# A nanobody against the DnaA C-terminal domain-containing protein of Marivita

The target was the chromosomal replication initiator DnaA C-terminal domain-containing protein from Marivita.

Target sequence: MDQERQILEYTAEYYRITVNDLVSSTRRRHIARPRQCAYLLCHELLRRGWSDIARTFGGRHHVTIMDGVQAVADRNDRREQAFLAAARAHFKRQMGF

Starting nanobody, numbered sequentially along the chain: QVQLAESGGGLVQAGGSLRLSCAASGRTDSLVLMGWFRQAPGKERDFVAGIEWISGVTYYADSVKGRFTITRDNYKNTLYLQMDSLKPEDTAVYYCKGVYQDPVTREFVNVWGQGTLVTVSS

In silico complex, binder last:
């Protein structure tokens, strides 16, 4: 299983949604916000470029990915930051840190 | 592939400071995580500090928090460990570790340096 799929699965499980939800076009907040957090993890942990991430998430425009990552930063939402911290800890342990 | 080379180890008195460097070469555009580990005589290799290469998020072992600072220079592809207020208990061989993504398999690959000895005398 590639690491991109692992991020999607971790995110889906944490938020109790599906991987299909995450890659879908839905703009419903309870799916769109976890999706944006997954964009950030793909970029920062997998070193994926914006166009590569866009293709993974249903062929979106790369500007949508960039805006999504910025939106996570701008919101600075406590629940989202807790998710990101948990995800970072999970994946760094898999890397032996 | 990525290659790592540590430098900066030596002998220092307790309370002193040292700065370790780890130069990364090769496919450094694939680095995702780097850090420092140490191994004291007769002990296991322990985590000291780490940094996410893109985000700059840092991690520290409790035993070094507040005394050690991990930093990176993206232009030189070099990892640093500033070690202040050194104690005899910090005596160890310090190893640089990197994690990079294999461009073909897309799996994470660990790489280690050869180590640099730090001796802290009382």
């Amino acid at each position: 299983m590639d690491q991109e799929r692992q991020i999607l699965e971790y995110t889906a499980e944490y938020y109790r949604i599906t991987v299909n939800d995450l890659v879908s076009s839905t703009r419903r907040r309870h799916i769109a916000r976890p999706r944006q957090c997954a964009y950030l993890l793909c970029h920062e942990l997998l070193r994926r470029g914006w166009s590569d991430i866009a293709r993974t998430f249903g062929g979106r425009h790369h500007v949508t990915i960039m805006d999504g990552v910025q939106a996570v930063a701008d919101r600075n939402d406590r629940r989202e930051q807790a998710f990101l911290a948990a995800a970072r800890a999970h994946f760094k342990r898999q890397m032996g840190f | 592939q990525v290659q790592l080379a540590e430098s900066g180890g030596g002998l220092v008195q307790a309370g002193g400071s040292l700065r370790l460097s780890c130069a990364a070469s090769g496919r450094t555009d694939s680095l995702v995580l780097m850090g420092w580990f140490r191994q004291a005589p007769g002990k296991e290799r322990d985590f000291v500090a780490g940094i996410e290469w893109i985000s700059g998020v840092t991690y520290y072992a409790d035993s070094v928090k507040g005394r050690f600072t991990i930093t990176r220079d993206n232009y030189k592809n070099t990892l640093y460990l500033q070690m202040d207020s050194l104690k005899p208990e910090d005596t160890a061989v310090y190893y640089c570790k990197g994690v990079y993504q294999d461009p073909v398999t897309r799996e994470f690959v660990n790489v280690w340096g050869q180590g640099t000895l730090v001796t802290v005398s009382s």

All structures and binding effects described here were computed, not measured.

(1) The first candidate carried proline in place of Val99 and tyrosine in place of Phe108, both in CDR3. Predicted affinity fell. Proline kept valine's contacts with the target's Met95 and Phe97, while tyrosine still reached the target's Gln3 and Met95 but lost Leu46. Either the backbone constraint of proline or the added hydroxyl could have been responsible. The starting nanobody remained the working design.

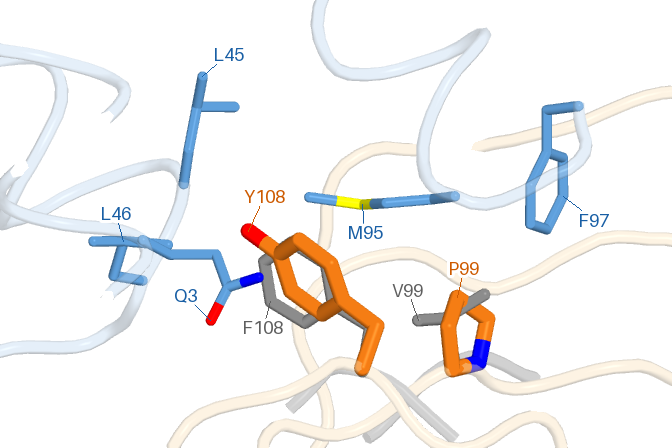
Pro99 and Tyr108 near the target's Gln3, Leu46, Met95 and Phe97, with old side chains gray, new ones orange and target residues blue. Throughout, dashed lines are the polar contacts of just the one model drawn; some don't hold up in repeat predictions, and the text doesn't count them.

(2) Arginine in place of Gln101, in CDR3, left predicted affinity about level. Glutamine had hydrogen-bonded to the target's Arg48. Arginine instead formed a salt bridge with the target's Glu4 and a hydrogen bond to the backbone of Leu46, but brought a positive charge close to Arg48. Attraction and repulsion may have cancelled, and the mutation was not kept.

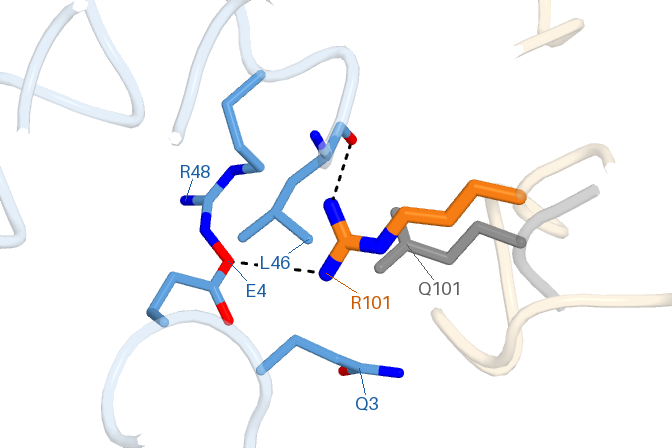
Arginine in place of Gln101, with the target's Glu4, Leu46 and Arg48.

(3) Asparagine in place of Gln101 was predicted to be tolerated, with no gain. The shorter amide gave up the hydrogen bond to the target's Arg48 and rested against Leu46. That bond therefore seemed to contribute little. The working design retained glutamine.

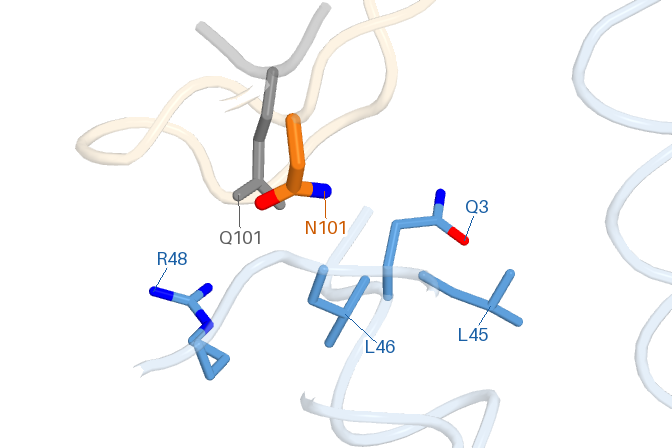
Asparagine in place of Gln101, with the target's Leu46 and Arg48.

(4) With aspartate in place of Ile54, in CDR2, predicted affinity fell sharply. Isoleucine had lain against the target's Arg47, but the candidate could not be placed on the target with any confidence. Although a carboxylate might have paired with that arginine, the target's Glu44 was also near, and repulsion from it was one possible cause. The mutation was dropped.

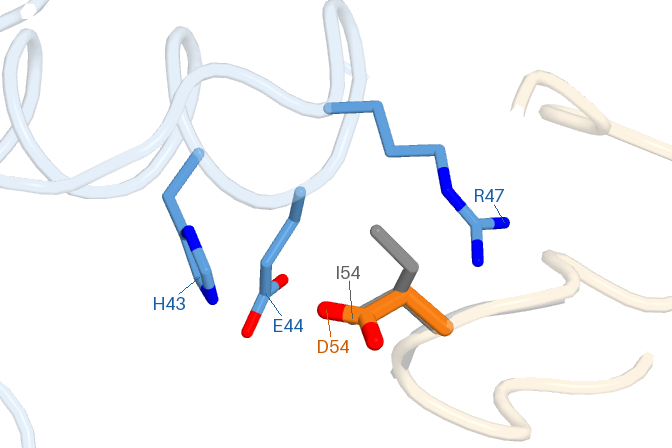
Aspartate in place of Ile54, laid onto the earlier pose beside the target's His43, Glu44 and Arg47.

(5) Leucine in place of Phe108 made the modelled interaction stronger. Phenylalanine had touched the target's Gln3, Leu46 and Met95, whereas leucine touched only Met95. The contacts alone did not explain the gain, though a smaller side chain may have fitted more easily than an aromatic ring. This candidate became the working design.

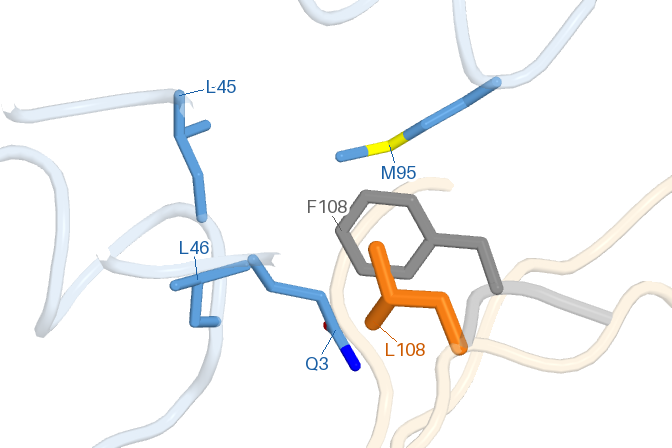
Leucine in place of Phe108, with the target's Gln3, Leu46 and Met95.

(6) The next candidate had isoleucine in place of Leu33, in CDR1, and leucine in place of Ile54. It outperformed the working design in silico. Residue 33 kept its contact with the target's Phe97 but drew away from Lys92 and Met95. Residue 54 added the target's His43 to its contacts with Glu44 and Arg47. Both mutations changed only the branching of a hydrophobic side chain, which suggested an improved fit, though neither could be credited alone. Both were carried forward.

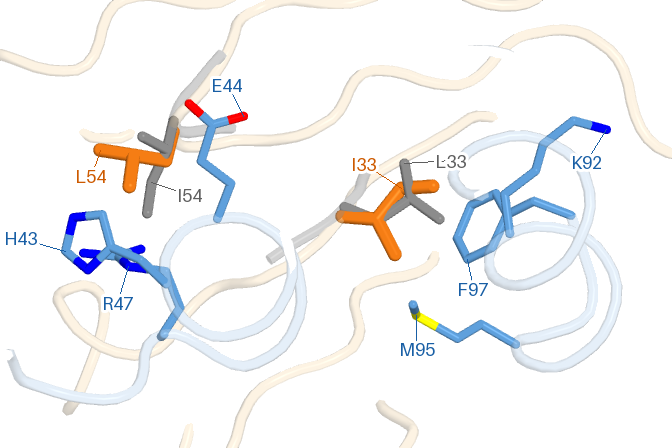
Ile33 and Leu54 with the target's His43, Glu44, Arg47, Lys92, Met95 and Phe97.

(7) Aspartate in place of Glu52, in CDR2, together with tryptophan in place of Lys97, in CDR3, was predicted to be severely damaging. No reliable binding arrangement emerged. Glutamate had formed a salt bridge with the target's Arg88, and lysine had hydrogen-bonded to the backbone of the target's Met95 while lying against Phe97. The shorter acid may have fallen out of reach, or the bulky indole may not have fitted. Neither mutation was kept.

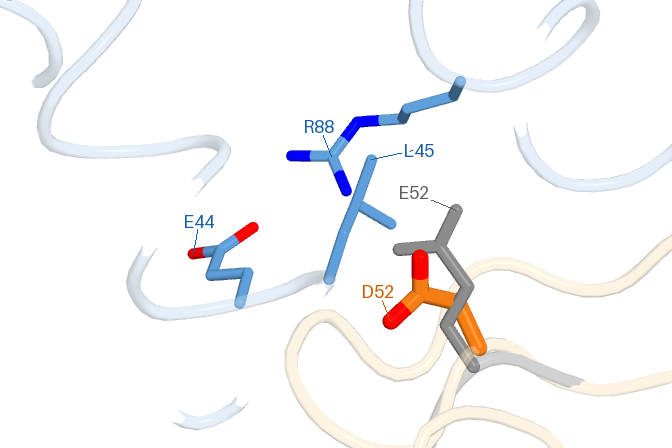
Aspartate in place of Glu52, laid onto the earlier pose beside the target's Glu44, Leu45 and Arg88.

(8) Aspartate in place of Tyr59, in CDR2, was combined with isoleucine in place of Lys97, and the modelled interaction got weaker. Where tyrosine had leaned on the target's Lys92, aspartate formed a salt bridge with it, as did the binder's Glu52. Isoleucine still touched the target's Phe97 but could not hydrogen-bond to the Met95 backbone. The new ion pairs apparently did not repay the loss of the ring, the hydrogen bond or both. The working design stood.

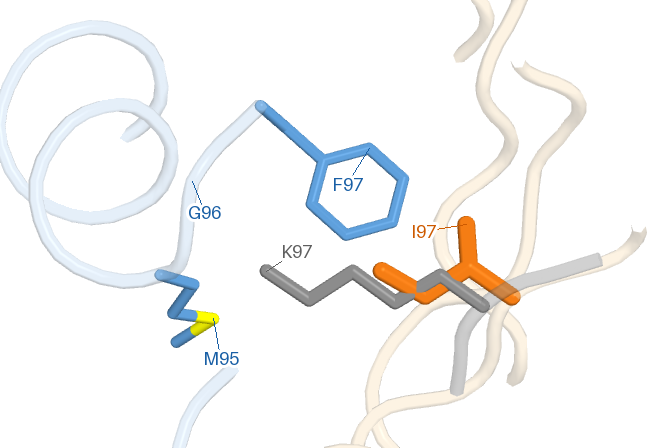
Isoleucine in place of Lys97, with the target's Met95, Gly96 and Phe97.

(9) Phenylalanine in place of Val32, in CDR1, underperformed in silico. Valine had sat against the target's Leu45 and Met95; the ring kept Met95 but exchanged Leu45 for Leu46. Several other contacts shifted, and the binder's Arg106 lost a salt bridge with the target's Asp52. A rigid ring may have been too bulky to fit without displacing its neighbours, and valine stayed.

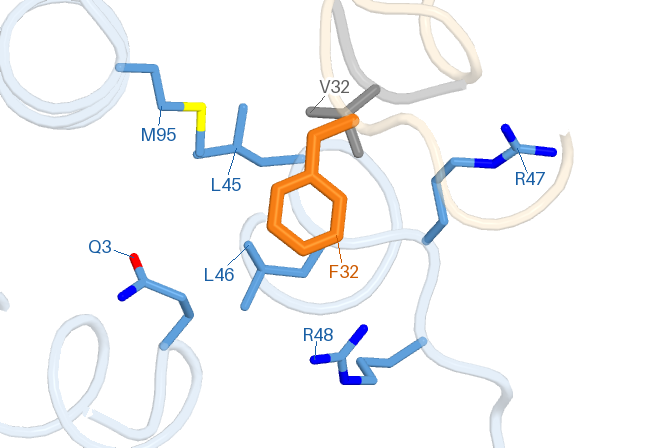
Phenylalanine in place of Val32, with the target's Leu45, Leu46 and Met95.

(10) With tryptophan in place of Glu52, predicted affinity rose. Glutamate had touched the target's Leu45 and paired with Arg88, but had also lain near the like charge of Glu44. The indole kept contact with Leu45 and Arg88 and extended to the target's Phe91, Lys92 and Met95. Covering this largely nonpolar surface, which included the aliphatic stems of arginine and lysine, and removing the repulsion probably outweighed the lost salt bridge. Trp52 entered the working design.

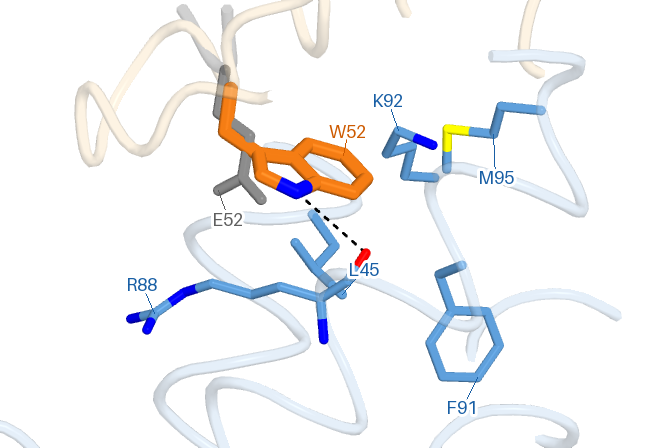
Tryptophan in place of Glu52, with the target's Leu45, Arg88, Phe91, Lys92 and Met95.

(11) Asparagine in place of Gly35, in CDR1, made the modelled interaction much weaker. Glycine had only grazed the target's Phe97, and asparagine pressed against it. Meanwhile the binder's Ile33 and Phe47 lost contact with the target's Lys92, and Trp52 lost the target's Phe91. Glycine had probably left room for the Phe97 ring, and it was retained.

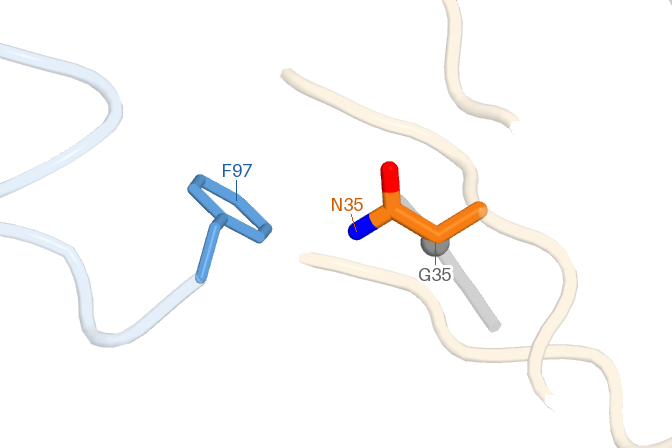
Asparagine in place of Gly35, with the target's Phe97.

(12) Predicted affinity fell with methionine in place of Tyr59. Tyrosine had spanned the target's Ala89 and Lys92, but methionine reached only Lys92, and the binder's Phe47 lost touch with that lysine. A flexible chain seemed a poor substitute for the flat phenolic ring on this helix. The mutation was discarded.

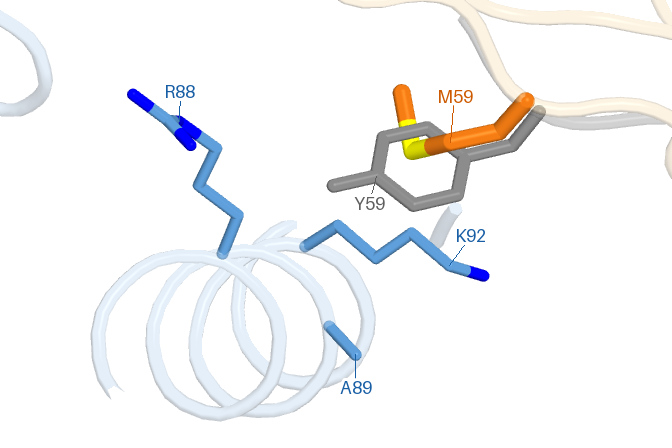
Methionine in place of Tyr59, with the target's Arg88, Ala89 and Lys92.

(13) A candidate with methionine in place of Leu54 and phenylalanine in place of Tyr59 underperformed in silico. Methionine reproduced leucine's contacts with the target's His43 and Arg47. Phenylalanine kept the target's Lys92 but traded Ala89 for Phe97. The tyrosine hydroxyl may have mattered, although the extra flexibility at position 54 could also have been the cost. Neither mutation was adopted.

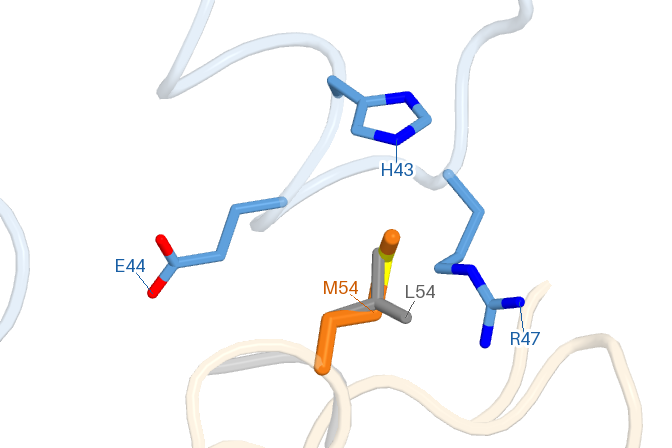
Methionine in place of Leu54, with the target's His43, Glu44 and Arg47.

(14) Methionine in place of Val32, with serine in place of Leu54, was predicted to be tolerated, without benefit. Methionine added the target's Leu46 while keeping Leu45 and Met95, perhaps because it could bend where a ring could not. Serine left the target's His43 and Arg47 and touched Glu44. A gain at one site may have masked a loss at the other. The working design was unchanged.

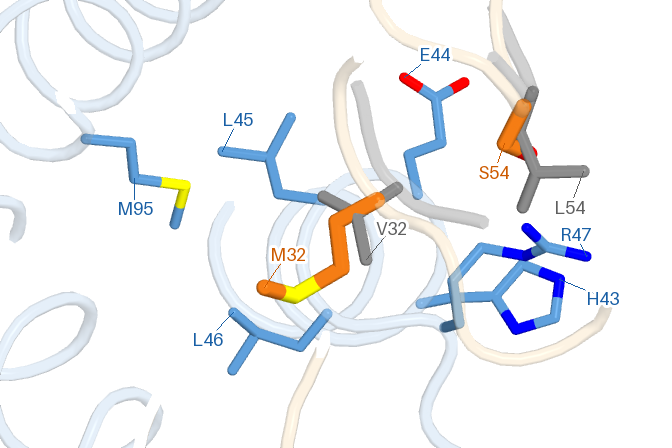
Met32 and Ser54 with the target's His43, Glu44, Leu45, Leu46, Arg47 and Met95.

(15) Arginine in place of Val57, in CDR2, was predicted to be damaging. Valine had rested on the target's Arg88. Arginine gained a salt bridge with the target's Glu44 but set its charge beside Arg88, which the binder's Trp52 no longer touched. Repulsion and disturbed packing probably exceeded the value of the ion pair, and valine remained.

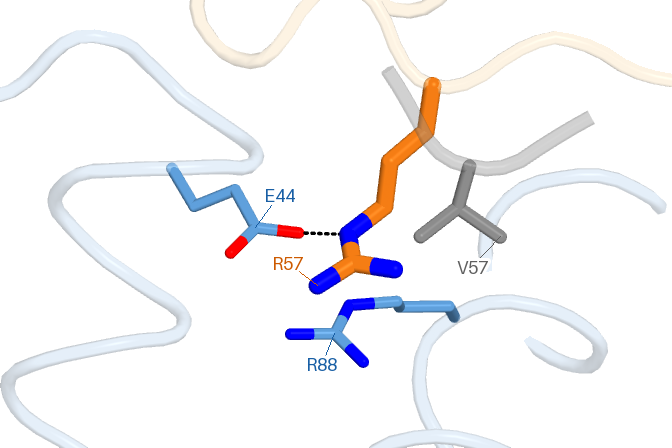
Arginine in place of Val57, with the target's Glu44 and Arg88.

(16) Isoleucine in place of Leu108 performed about as well as the working design in silico. Leucine had by then touched the target's Gln3 and Met95. Isoleucine kept only Gln3, and the binder's Val99 also parted from Met95. These contacts appeared to matter little, and leucine was kept.

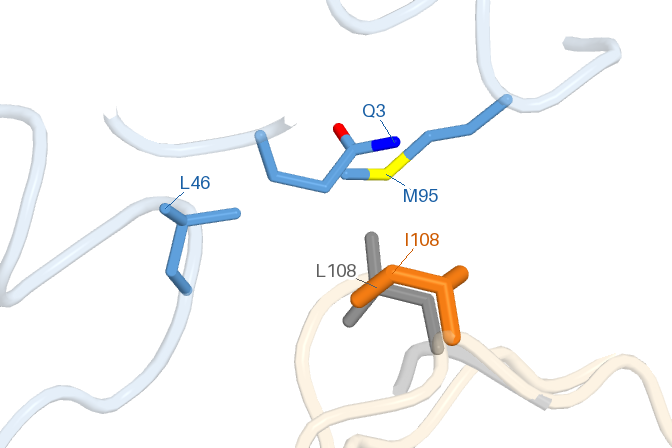
Isoleucine in place of Leu108, with the target's Gln3, Leu46 and Met95.

(17) With arginine in place of Tyr59, predicted affinity fell steeply. The contact with the target's Ala89 disappeared, and a positive charge now lay against the target's Lys92. Repulsion probably compounded the loss of the ring, which would explain a larger penalty than with methionine. Tyrosine stayed.

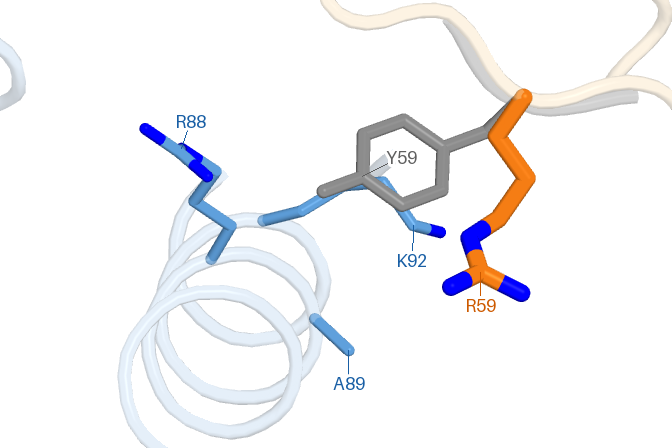
Arginine in place of Tyr59, with the target's Arg88, Ala89 and Lys92.

(18) Glutamine in place of Leu108 left the modelled interaction essentially unchanged. It preserved the contacts with the target's Gln3 and Met95 and added a hydrogen bond to Gln3. The position seemed to accept medium-sized side chains, whether polar or not. The mutation was not carried forward.

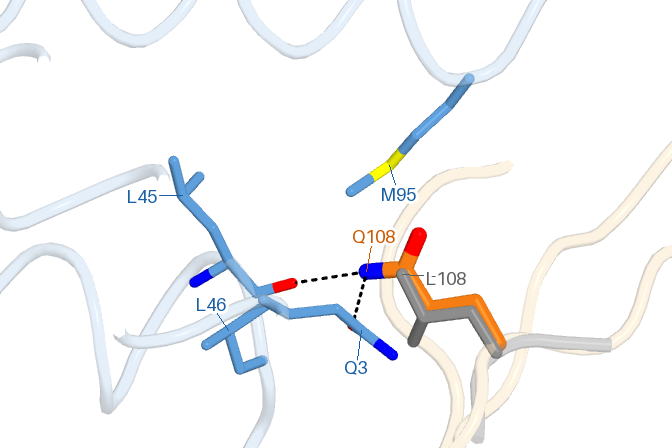
Glutamine in place of Leu108, with the target's Gln3, Leu46 and Met95.

(19) Methionine in place of Lys97 came with glutamate in place of Arg106, in CDR3, and the modelled interaction got weaker. Methionine kept the target's Phe97 but lost the hydrogen bond to the Met95 backbone. Arginine, despite lying near the target's Arg48 and Arg55, had formed salt bridges with Glu4 and Asp52 and a backbone hydrogen bond to Arg48. Glutamate made only glancing contact with Arg48. Either set of losses could have caused the decline, and both mutations were dropped.

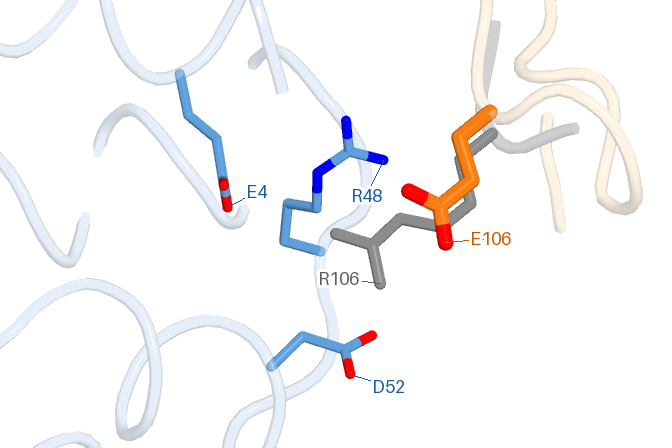
Glutamate in place of Arg106, with the target's Glu4, Arg48 and Asp52.

The best design overall was candidate 10, which combined Ile33, Trp52, Leu54 and Leu108. It far outperformed the starting nanobody in silico, and its interface was predicted with confidence.

Final sequence: QVQLAESGGGLVQAGGSLRLSCAASGRTDSLVIMGWFRQAPGKERDFVAGIWWLSGVTYYADSVKGRFTITRDNYKNTLYLQMDSLKPEDTAVYYCKGVYQDPVTRELVNVWGQGTLVTVSS

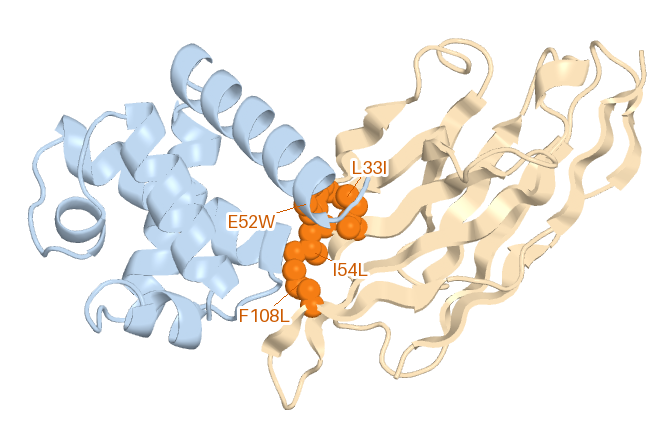
The final complex, with the target pale blue, the binder pale orange and the side chains that differ from the start as orange spheres.

The predictions favored a binder that covered the target's Leu45 and its C-terminal stretch from Arg88 to Phe97, mainly with nonpolar surface. On the binder, this meant tryptophan at 52, tyrosine at 59 against the target's Ala89 and Lys92, and aliphatic side chains at 32, 33 and 99 around the target's Met95. The binder's Phe37 and Phe47 flanked the target's Phe97, with Gly35 apparently leaving room for it. Position 54 was well served by leucine against the target's His43 and Arg47, and position 108 by a medium-sized, nonaromatic residue.

The favored polar contacts ran from the binder's Lys97 to the target's Met95 backbone, from the binder's Arg106 to the target's Glu4 and Asp52, and from the CDR1 backbone to the target's Arg47. Every candidate lacking Lys97 or Arg106 was predicted to bind more weakly, though neither residue was changed alone. Position 101 accepted all the polar side chains tried.

The predictions disfavored asparagine at 35, an aromatic ring at 32, a negative charge at 54, and positive charges at 57 or 59, next to the target's Arg88 and Lys92. No candidate that introduced a charged side chain improved predicted affinity, even when it formed a new salt bridge, so the computed results favored close, uncharged packing over additional ion pairs.